The target is an Lsr2 dimerization domain-containing protein from Nocardiaceae.

Target sequence: MPKKTIVQFLDDLDGKELPEDTEPTFITYKGTSYKLYLSDINKGKLDTALEKFIKDAEVVTAGTAAGAGGGFGAKPAAQVRVEAAGHTLAEVRAWAMQQDGLKVSEKGRLSEEVWTKFEEAHSS

The starting design is an 89-residue helical minibinder: SLSKEEQEAILRNIRRYKAKLKAVKAGGDSDAAEIPRLQLLIIILILMLLAETDDEDAQENLQDALAAVAEDGDVDYAEDAAEDYVNSQ

Modelled complex:
């Protein structure tokens, strides 16, 4: 008789048995990432429960924030200098939206290019 | 939407995680990482109830329960709020 090792997952919300091929769900909350195993039904309930809170929330991705090598909240050096000179994110965004050829989102972080060009234009 | 049976199951699971949380707090330092995890599970369960209702008073009460757990770890308040909601259905 061949032997087979079985991994048994239990649903983290209700304790019910899950298929052995259940994909984990990852949640980051207050800076800590948690791995949860949830049934498809409970994944759906979680999605529904979160919809009210995330539909208008700012999307932050490693690609948007990470152009400067790490993706863990490091600010571009130009941003640090511009903010030290007394300029706000909102001011820089409004300025950048008036510039031809700059790609500027209405929300979220501004690219290093935007901060660098603002700094060049304002010589602070 | 949630059936009454599903809402009652959510309330039972809030109670289960509240009991586990109190046991961890009483039982020692080796389980300290479980406290924020159990609080998050309770928050998720309250979020499921909050998504169920369009009643503004129920929404406010459940939002207060979320804040109580998240800010103060007050799982007794959270259970009371969840029980009041489920029993009103």
């Amino acid at each position: 008789m061949p032997k087979k090792t079985i991994v048994q997952f239990l649903d983290d919300l209700d304790g019910k048995e899950l298929p052995e091929d259940t994909e984990p769900t990852f949640i980051t909350y207050k800076g800590t990432s948690y791995k949860l195993y949830l049934s498809d039904i409970n994944k759906g309930k979680l999605d529904t429960a979160l919809e009210k809170f995330i539909k208008d929330a700012e999307v932050v991705t490693a690609g948007t924030a990470a152009g400067a090598g790490g993706g863990f909240g490091a600010k571009p050096a130009a941003q640090v200098r511009v903010e030290a000179a007394g300029h706000t994110l909102a001011e820089v965004r409004a300025w950048a939206m008036q510039q031809d050829g700059l790609k500027v989102s209405e929300k979220g972080r501004l690219s290093e290019e935007v901060w660098t060009k603002f700094e060049e234009a304002h010589s602070s | 939407s949630l059936s009454k049976e599903e809402q009652e199951a959510i309330l039972r699971n809030i109670r289960r995680y509240k009991a586990k949380l109190k046991a961890v707090k009483a039982g020692g330092d080796s389980d300290a990482a479980e406290i924020p995890r159990l609080q998050l599970l309770i928050i998720i369960l309250i979020l499921m109830l909050l998504a169920e209702t369009d009643d503004e008073d129920a929404q406010e009460n459940l939002q207060d329960a979320l804040a109580a757990v998240a800010e103060d770890g007050d799982v007794d308040y959270a259970e009371d709020a969840a029980e009041d909601y489920v029993n009103s259905q």

The site includes the target's Asp12–Leu13 loop, strands carrying Tyr29, Tyr34 and Leu36, and helical residues from Asn42 to Phe53. All structures and changes in binding here are predicted, not measured. Each step makes swaps in the binder, working from the running best, which stays in place unless beaten.

## Step 1

Problem: Do L40M, A51E and Q59W make a better or a worse binder?

Solution: A far worse one, by prediction. On binder helix 2, Leu40 lies against target Tyr29 and Tyr34, and Ala51 against Thr48 and Ala49; binder Gln59 only grazes target Lys52. The variant has no reliable pose, and the effects of added bulk and charge cannot be separated.

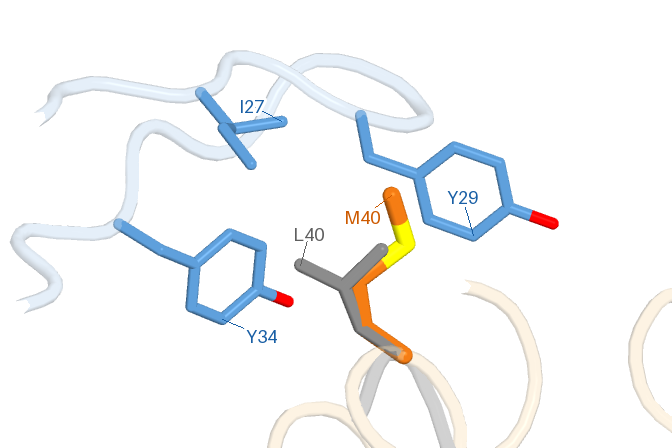
L40M overlaid on the earlier pose near target Tyr29 and Tyr34, with the old side chain gray, the new one orange and target residues blue. Dashes in these pictures mark polar contacts in a single prediction; the discussion ignores those that don't recur across predictions.

## Step 2

Problem: Do R37V and M48I strengthen or weaken the complex?

Solution: They are predicted to weaken it, leaving the pose uncertain. Valine cannot reproduce binder Arg37's salt bridge to target Asp12. Branched isoleucine may also fit poorly where flexible Met48 reaches target Leu13, Lys45 and Leu46.

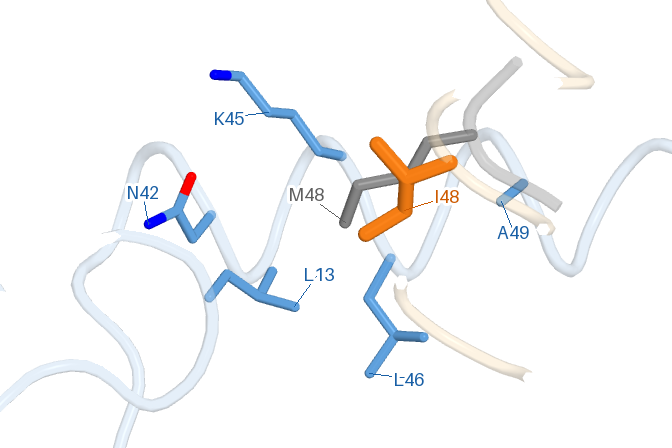
M48I beside target Leu13, Lys45 and Leu46.

## Step 3

Problem: What does M48Q do to affinity?

Solution: It sharply lowers predicted affinity, and no dependable pose emerges. Glutamine is about methionine's size, so the likely trouble is placing a polar amide between target Leu13 and Leu46, where it would give up water without good hydrogen-bond partners.

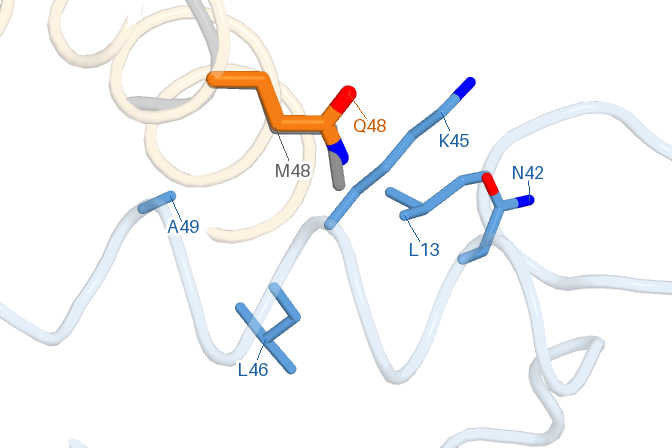
M48Q overlaid on the earlier pose near target Leu13, Lys45 and Leu46.

## Step 4

Problem: Does the L2I, E6S, L47F variant bind less well than the running best?

Solution: Yes, it is expected to. Binder Leu2 rests on target Lys45, Glu6 pairs with that lysine's charge, and Leu47 meets target Phe53. Serine forfeits the charge pair and phenylalanine may crowd Phe53, but the pose is too uncertain to tell.

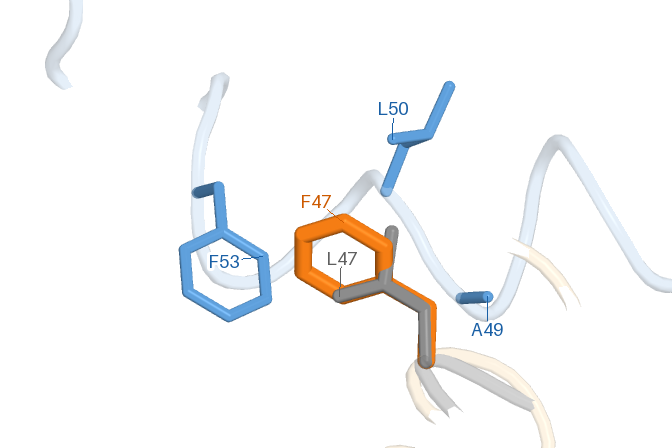
L47F overlaid on the earlier pose near target Phe53.

## Step 5

Problem: Do P36I, L40S and Q59F leave binding unchanged?

Solution: No, predicted binding falls steeply, with no convincing pose. Binder Pro36 and Gln59 hardly reach the target. That makes L40S the natural suspect, though an unproven one, since little serine cannot cover target Tyr29 and Tyr34 as leucine does.

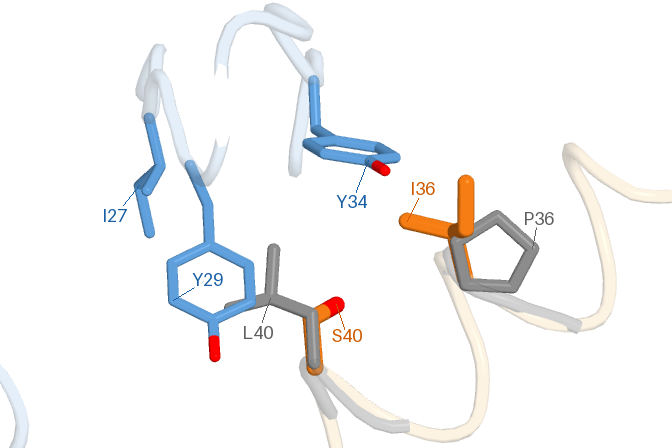
L40S and P36I overlaid on the earlier pose near target Tyr29 and Tyr34.

## Step 6

Problem: Are R37V, L47H and M48I likely to harm binding?

Solution: Yes, the predicted harm is large and the pose unresolved. This is step 2 plus L47H, and it fares worse still, suggesting that polar histidine is a poor substitute for leucine against target Phe53.

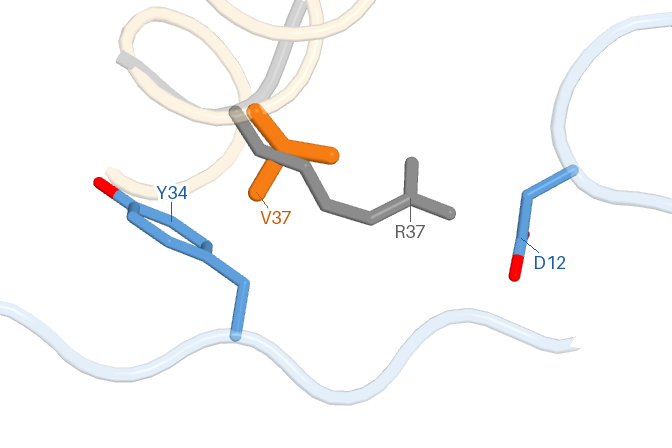
R37V overlaid on the earlier pose near target Asp12 and Tyr34.

## Step 7

Problem: Does A70D make a better or a worse binder?

Solution: A better one, by prediction, and it becomes the running best. On binder helix 3, Ala70 offers only a backbone hydrogen bond to target Lys30. Aspartate keeps this, adds a salt bridge to Lys30, and hydrogen-bonds to Tyr29 and the backbone of Phe72 and Gly73. Its carboxylate seems well matched to these donors. Binder Leu66 also picks up target Phe72, while binder Ile43 leaves Tyr29.

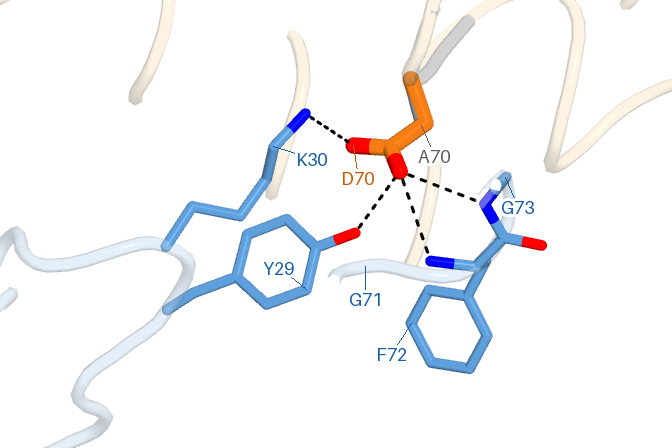
A70D among target Tyr29, Lys30, Phe72 and Gly73.

## Step 8

Problem: Do L41R and D70I strengthen or weaken the complex?

Solution: They greatly weaken the modelled complex, which has no trustworthy pose. Isoleucine cannot make Asp70's polar side-chain bonds. Arginine at binder position 41 might complement target Asp12, but also brings charge to oily Leu36. Either swap could be responsible.

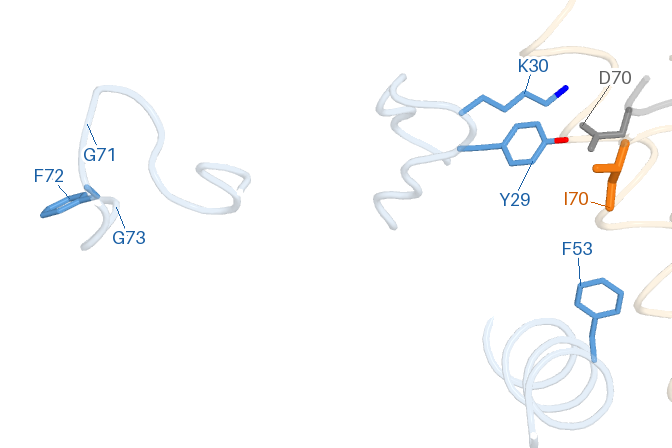
D70I near target Tyr29 and Lys30.

## Step 9

Problem: What do A9S, G27S and I43M do to affinity?

Solution: They raise predicted affinity, and all are carried forward. Neither serine steadily contacts the target. Binder Ile43 lies on target Phe72, whereas Met43 reaches Tyr29, and binder Tyr17 now also leans on target Asp12. Binder Leu47, Leu66 and Asp70 let go of Phe72, so those contacts appear dispensable. Methionine's reach may help, but it is not tested alone.

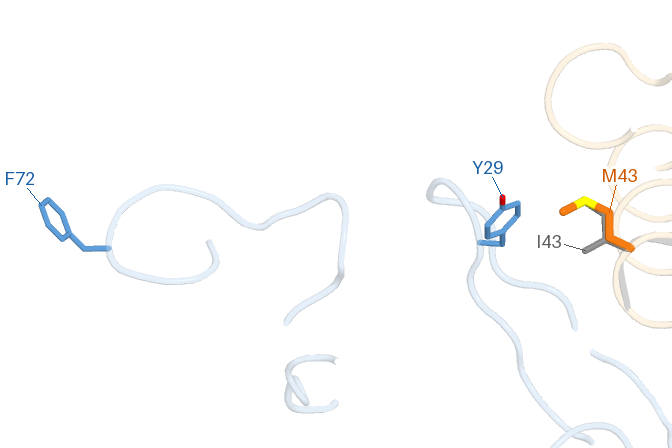
I43M beside target Tyr29 and Phe72.

## Step 10

Problem: Does the R37F, M43L, L45F variant bind less well than the running best?

Solution: Yes, according to the prediction. Binder Phe37 meets target Tyr34 and Leu36 but loses arginine's salt bridge to Asp12. Leu43 keeps target Tyr29 and adds Phe72, and Phe45 stays on target Leu13, while binder Tyr17 stops packing against that loop. The new hydrophobic contacts apparently fail to repay the losses.

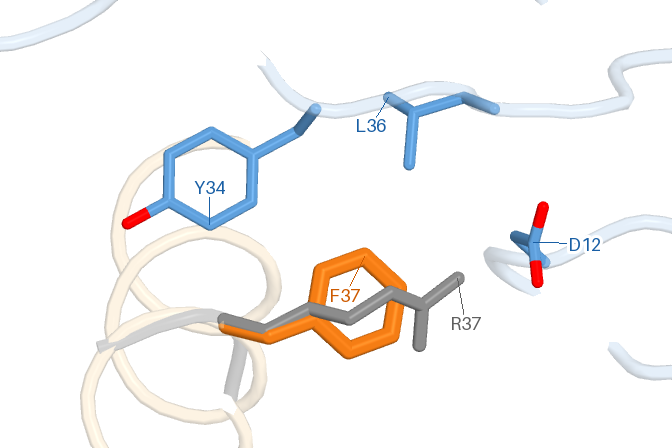
R37F beside target Asp12, Tyr34 and Leu36.

## Step 11

Problem: Do P36Y and M48D leave binding unchanged?

Solution: No, computed binding drops sharply and the pose is undetermined. Binder Pro36 only brushes target Tyr34, while aspartate puts a charge where Met48 covers target Leu13 and Leu46. Step 3 makes that the likelier cause.

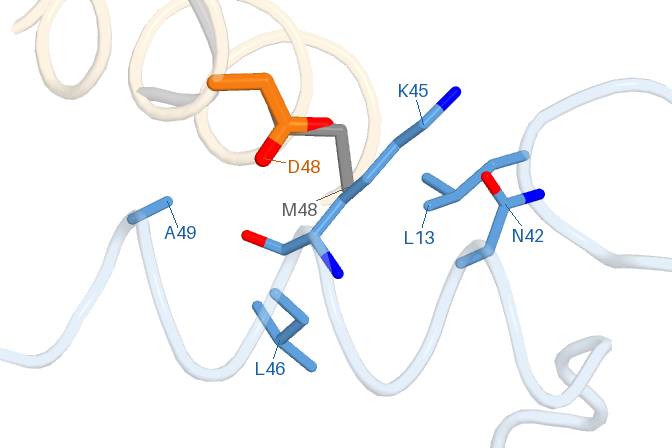
M48D overlaid on the earlier pose near target Leu13, Lys45 and Leu46.

## Step 12

Problem: Are L47K and A51R likely to harm binding?

Solution: Yes, severely, by prediction, and no credible pose remains. Long cationic side chains replace nonpolar ones facing target Phe53, Thr48 and Ala49. Crowding and repulsion from nearby target Lys52 are both plausible.

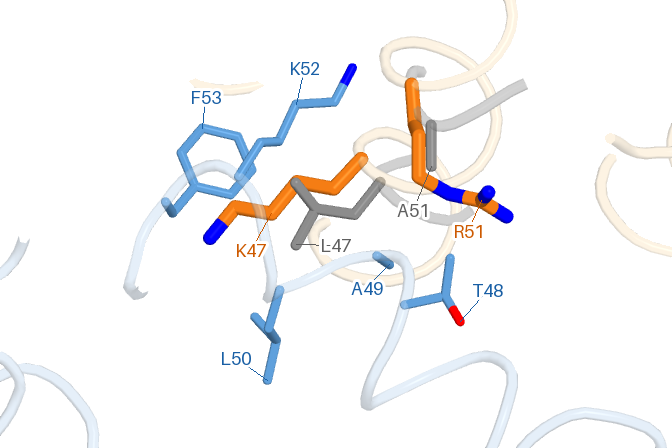
A51R and L47K near target Ala49, Lys52 and Phe53.

## Step 13

Problem: Do Y17E, R37S and D70T make a better or a worse binder?

Solution: A worse one is predicted. Binder Glu17 loses tyrosine's packing and hydrogen bond at the target's Asp12–Leu13 loop. Ser37 still touches target Tyr34 and Thr70 touches Tyr29, but their salt bridges to Asp12 and Lys30 vanish, as does the hydrogen bond to Tyr29. Binder Arg16 moves onto the loop, evidently without making up the difference.

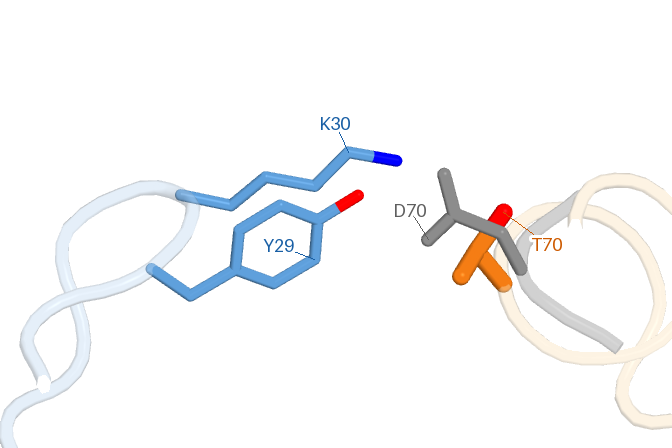
D70T beside target Tyr29 and Lys30.

## Step 14

Problem: Do L45M and L47Y strengthen or weaken the complex?

Solution: They are predicted to weaken it greatly. Binder Met45 scarcely reaches target Leu13, which leucine packs against. Tyr47 still meets target Phe53, and binder Leu50 gains a backbone hydrogen bond to target Lys52. Looser packing may contribute, but the contacts hardly explain so large a drop.

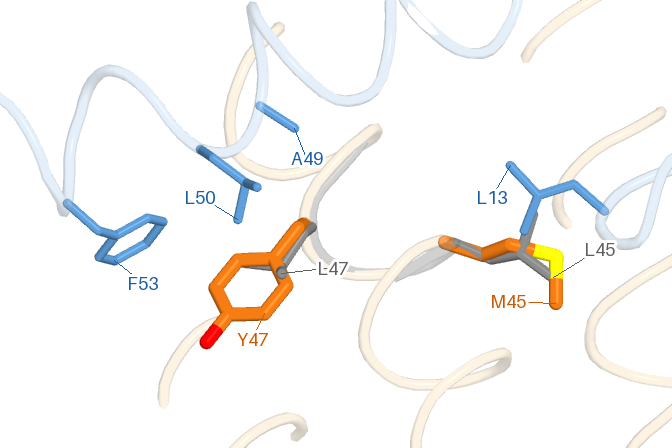
L47Y and L45M beside target Phe53 and Leu13.

## Step 15

Problem: What does E6D do to affinity?

Solution: Nothing meaningful; predicted affinity holds steady, and Glu6 stays. Both acids on binder helix 1 form the salt bridge with target Lys45, whose flexible side chain presumably accommodates the shorter partner.

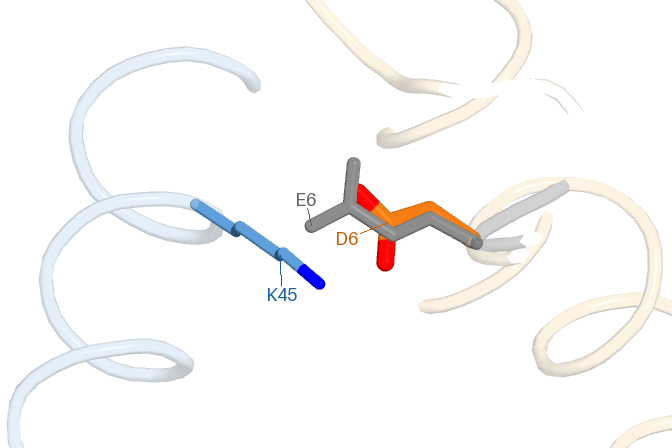
E6D beside target Lys45.

## Step 16

Problem: Does the A51E variant bind less well than the running best?

Solution: Yes, its predicted binding is weaker. Glutamate touches target Thr48 and Ala49 just as alanine does, but gains no salt bridge to Lys52. A larger, charged group probably pays for shedding water here and gets little back.

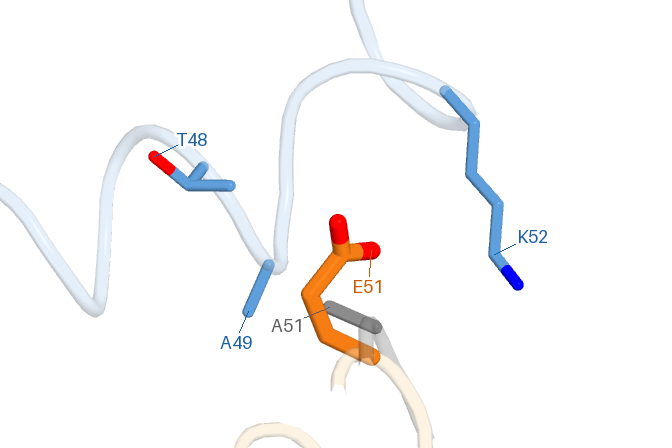
A51E beside target Thr48, Ala49 and Lys52.

## Step 17

Problem: Does L41M leave binding unchanged?

Solution: Yes, essentially unchanged in the prediction, so Leu41 stays. Methionine keeps target Leu36 but leaves Asp12. Binder Tyr17's packing on the loop and Arg37's salt bridge also disappear, a caution against blaming earlier declines on that bridge alone.

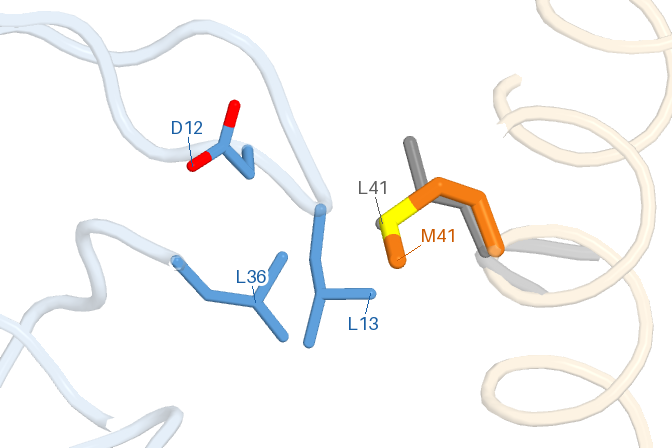
L41M near target Asp12, Leu13 and Leu36.

## Step 18

Problem: Are Y17L and A32P likely to harm binding?

Solution: No, they are predicted to help, and both join the running best. Binder Leu17 only skims target Asp12 and Leu13, giving up tyrosine's hydrogen bond. Binder Arg16 now bonds to the Leu13 backbone, and Leu41 gains Leu13 as Met48 leaves it. Pro32 has no lasting target contact but might steady helix 2. Neither swap can be credited separately.

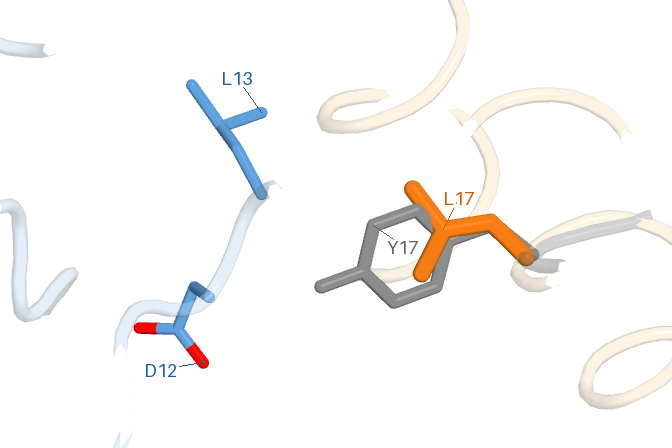
Y17L beside target Asp12 and Leu13.

## Step 19

Problem: Does P36A make a better or a worse binder?

Solution: Neither; predicted binding is comparable, and Pro36 stays. Both side chains merely graze target Tyr34, so there is probably little to gain or lose.

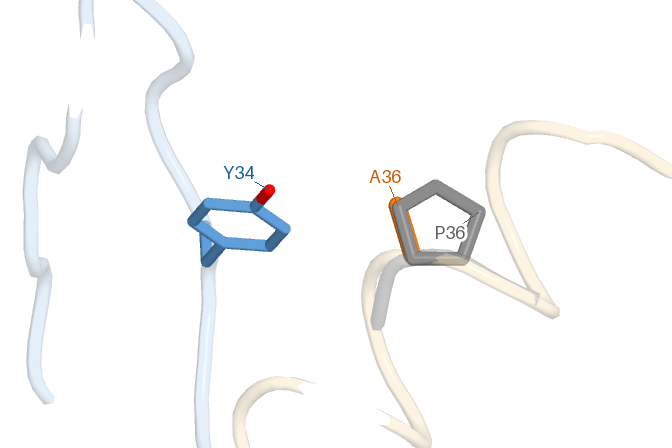
P36A near target Tyr34.

## What the target wants

The best design comes from step 18 and carries A9S, Y17L, G27S, A32P, I43M and A70D. It is predicted to bind far better than the start, with a confidently modelled interface.

Final sequence: SLSKEEQESILRNIRRLKAKLKAVKASGDSDPAEIPRLQLLIMILILMLLAETDDEDAQENLQDALAAVDEDGDVDYAEDAAEDYVNSQ

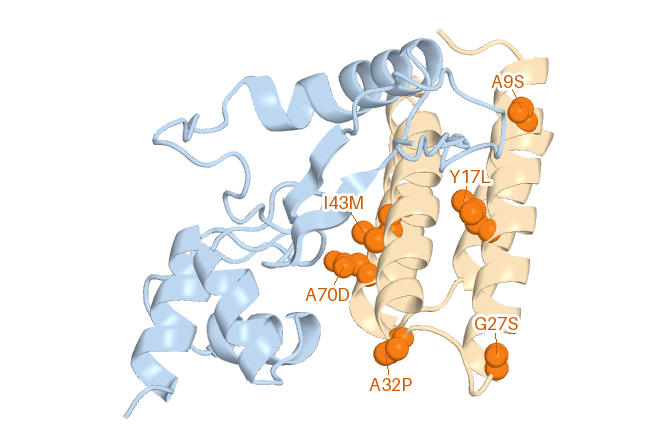
The final complex, with the target pale blue, the binder pale orange and side chains changed from the start as orange spheres.

The predictions favor a nonpolar face on binder helix 2. Leu40 and Met43 cover the target's tyrosines, Leu41, Ile44 and Leu45 gather around target Leu13, and Leu47, Met48 and Ala51 follow the target helix. Methionine also serves at 41, and either proline or alanine at 36.

Around that face they favor matched charges: above all aspartate at 70 for target Tyr29 and Lys30, along with either acid at 6 for Lys45 and, less certainly, arginine at 37 for Asp12.

The clearest things to avoid are polar side chains at binder position 48 and a bulky charge at 51. Aromatic or polar replacements at 47 and a small polar residue at 40 also fare poorly in the predictions, though only ever alongside other swaps.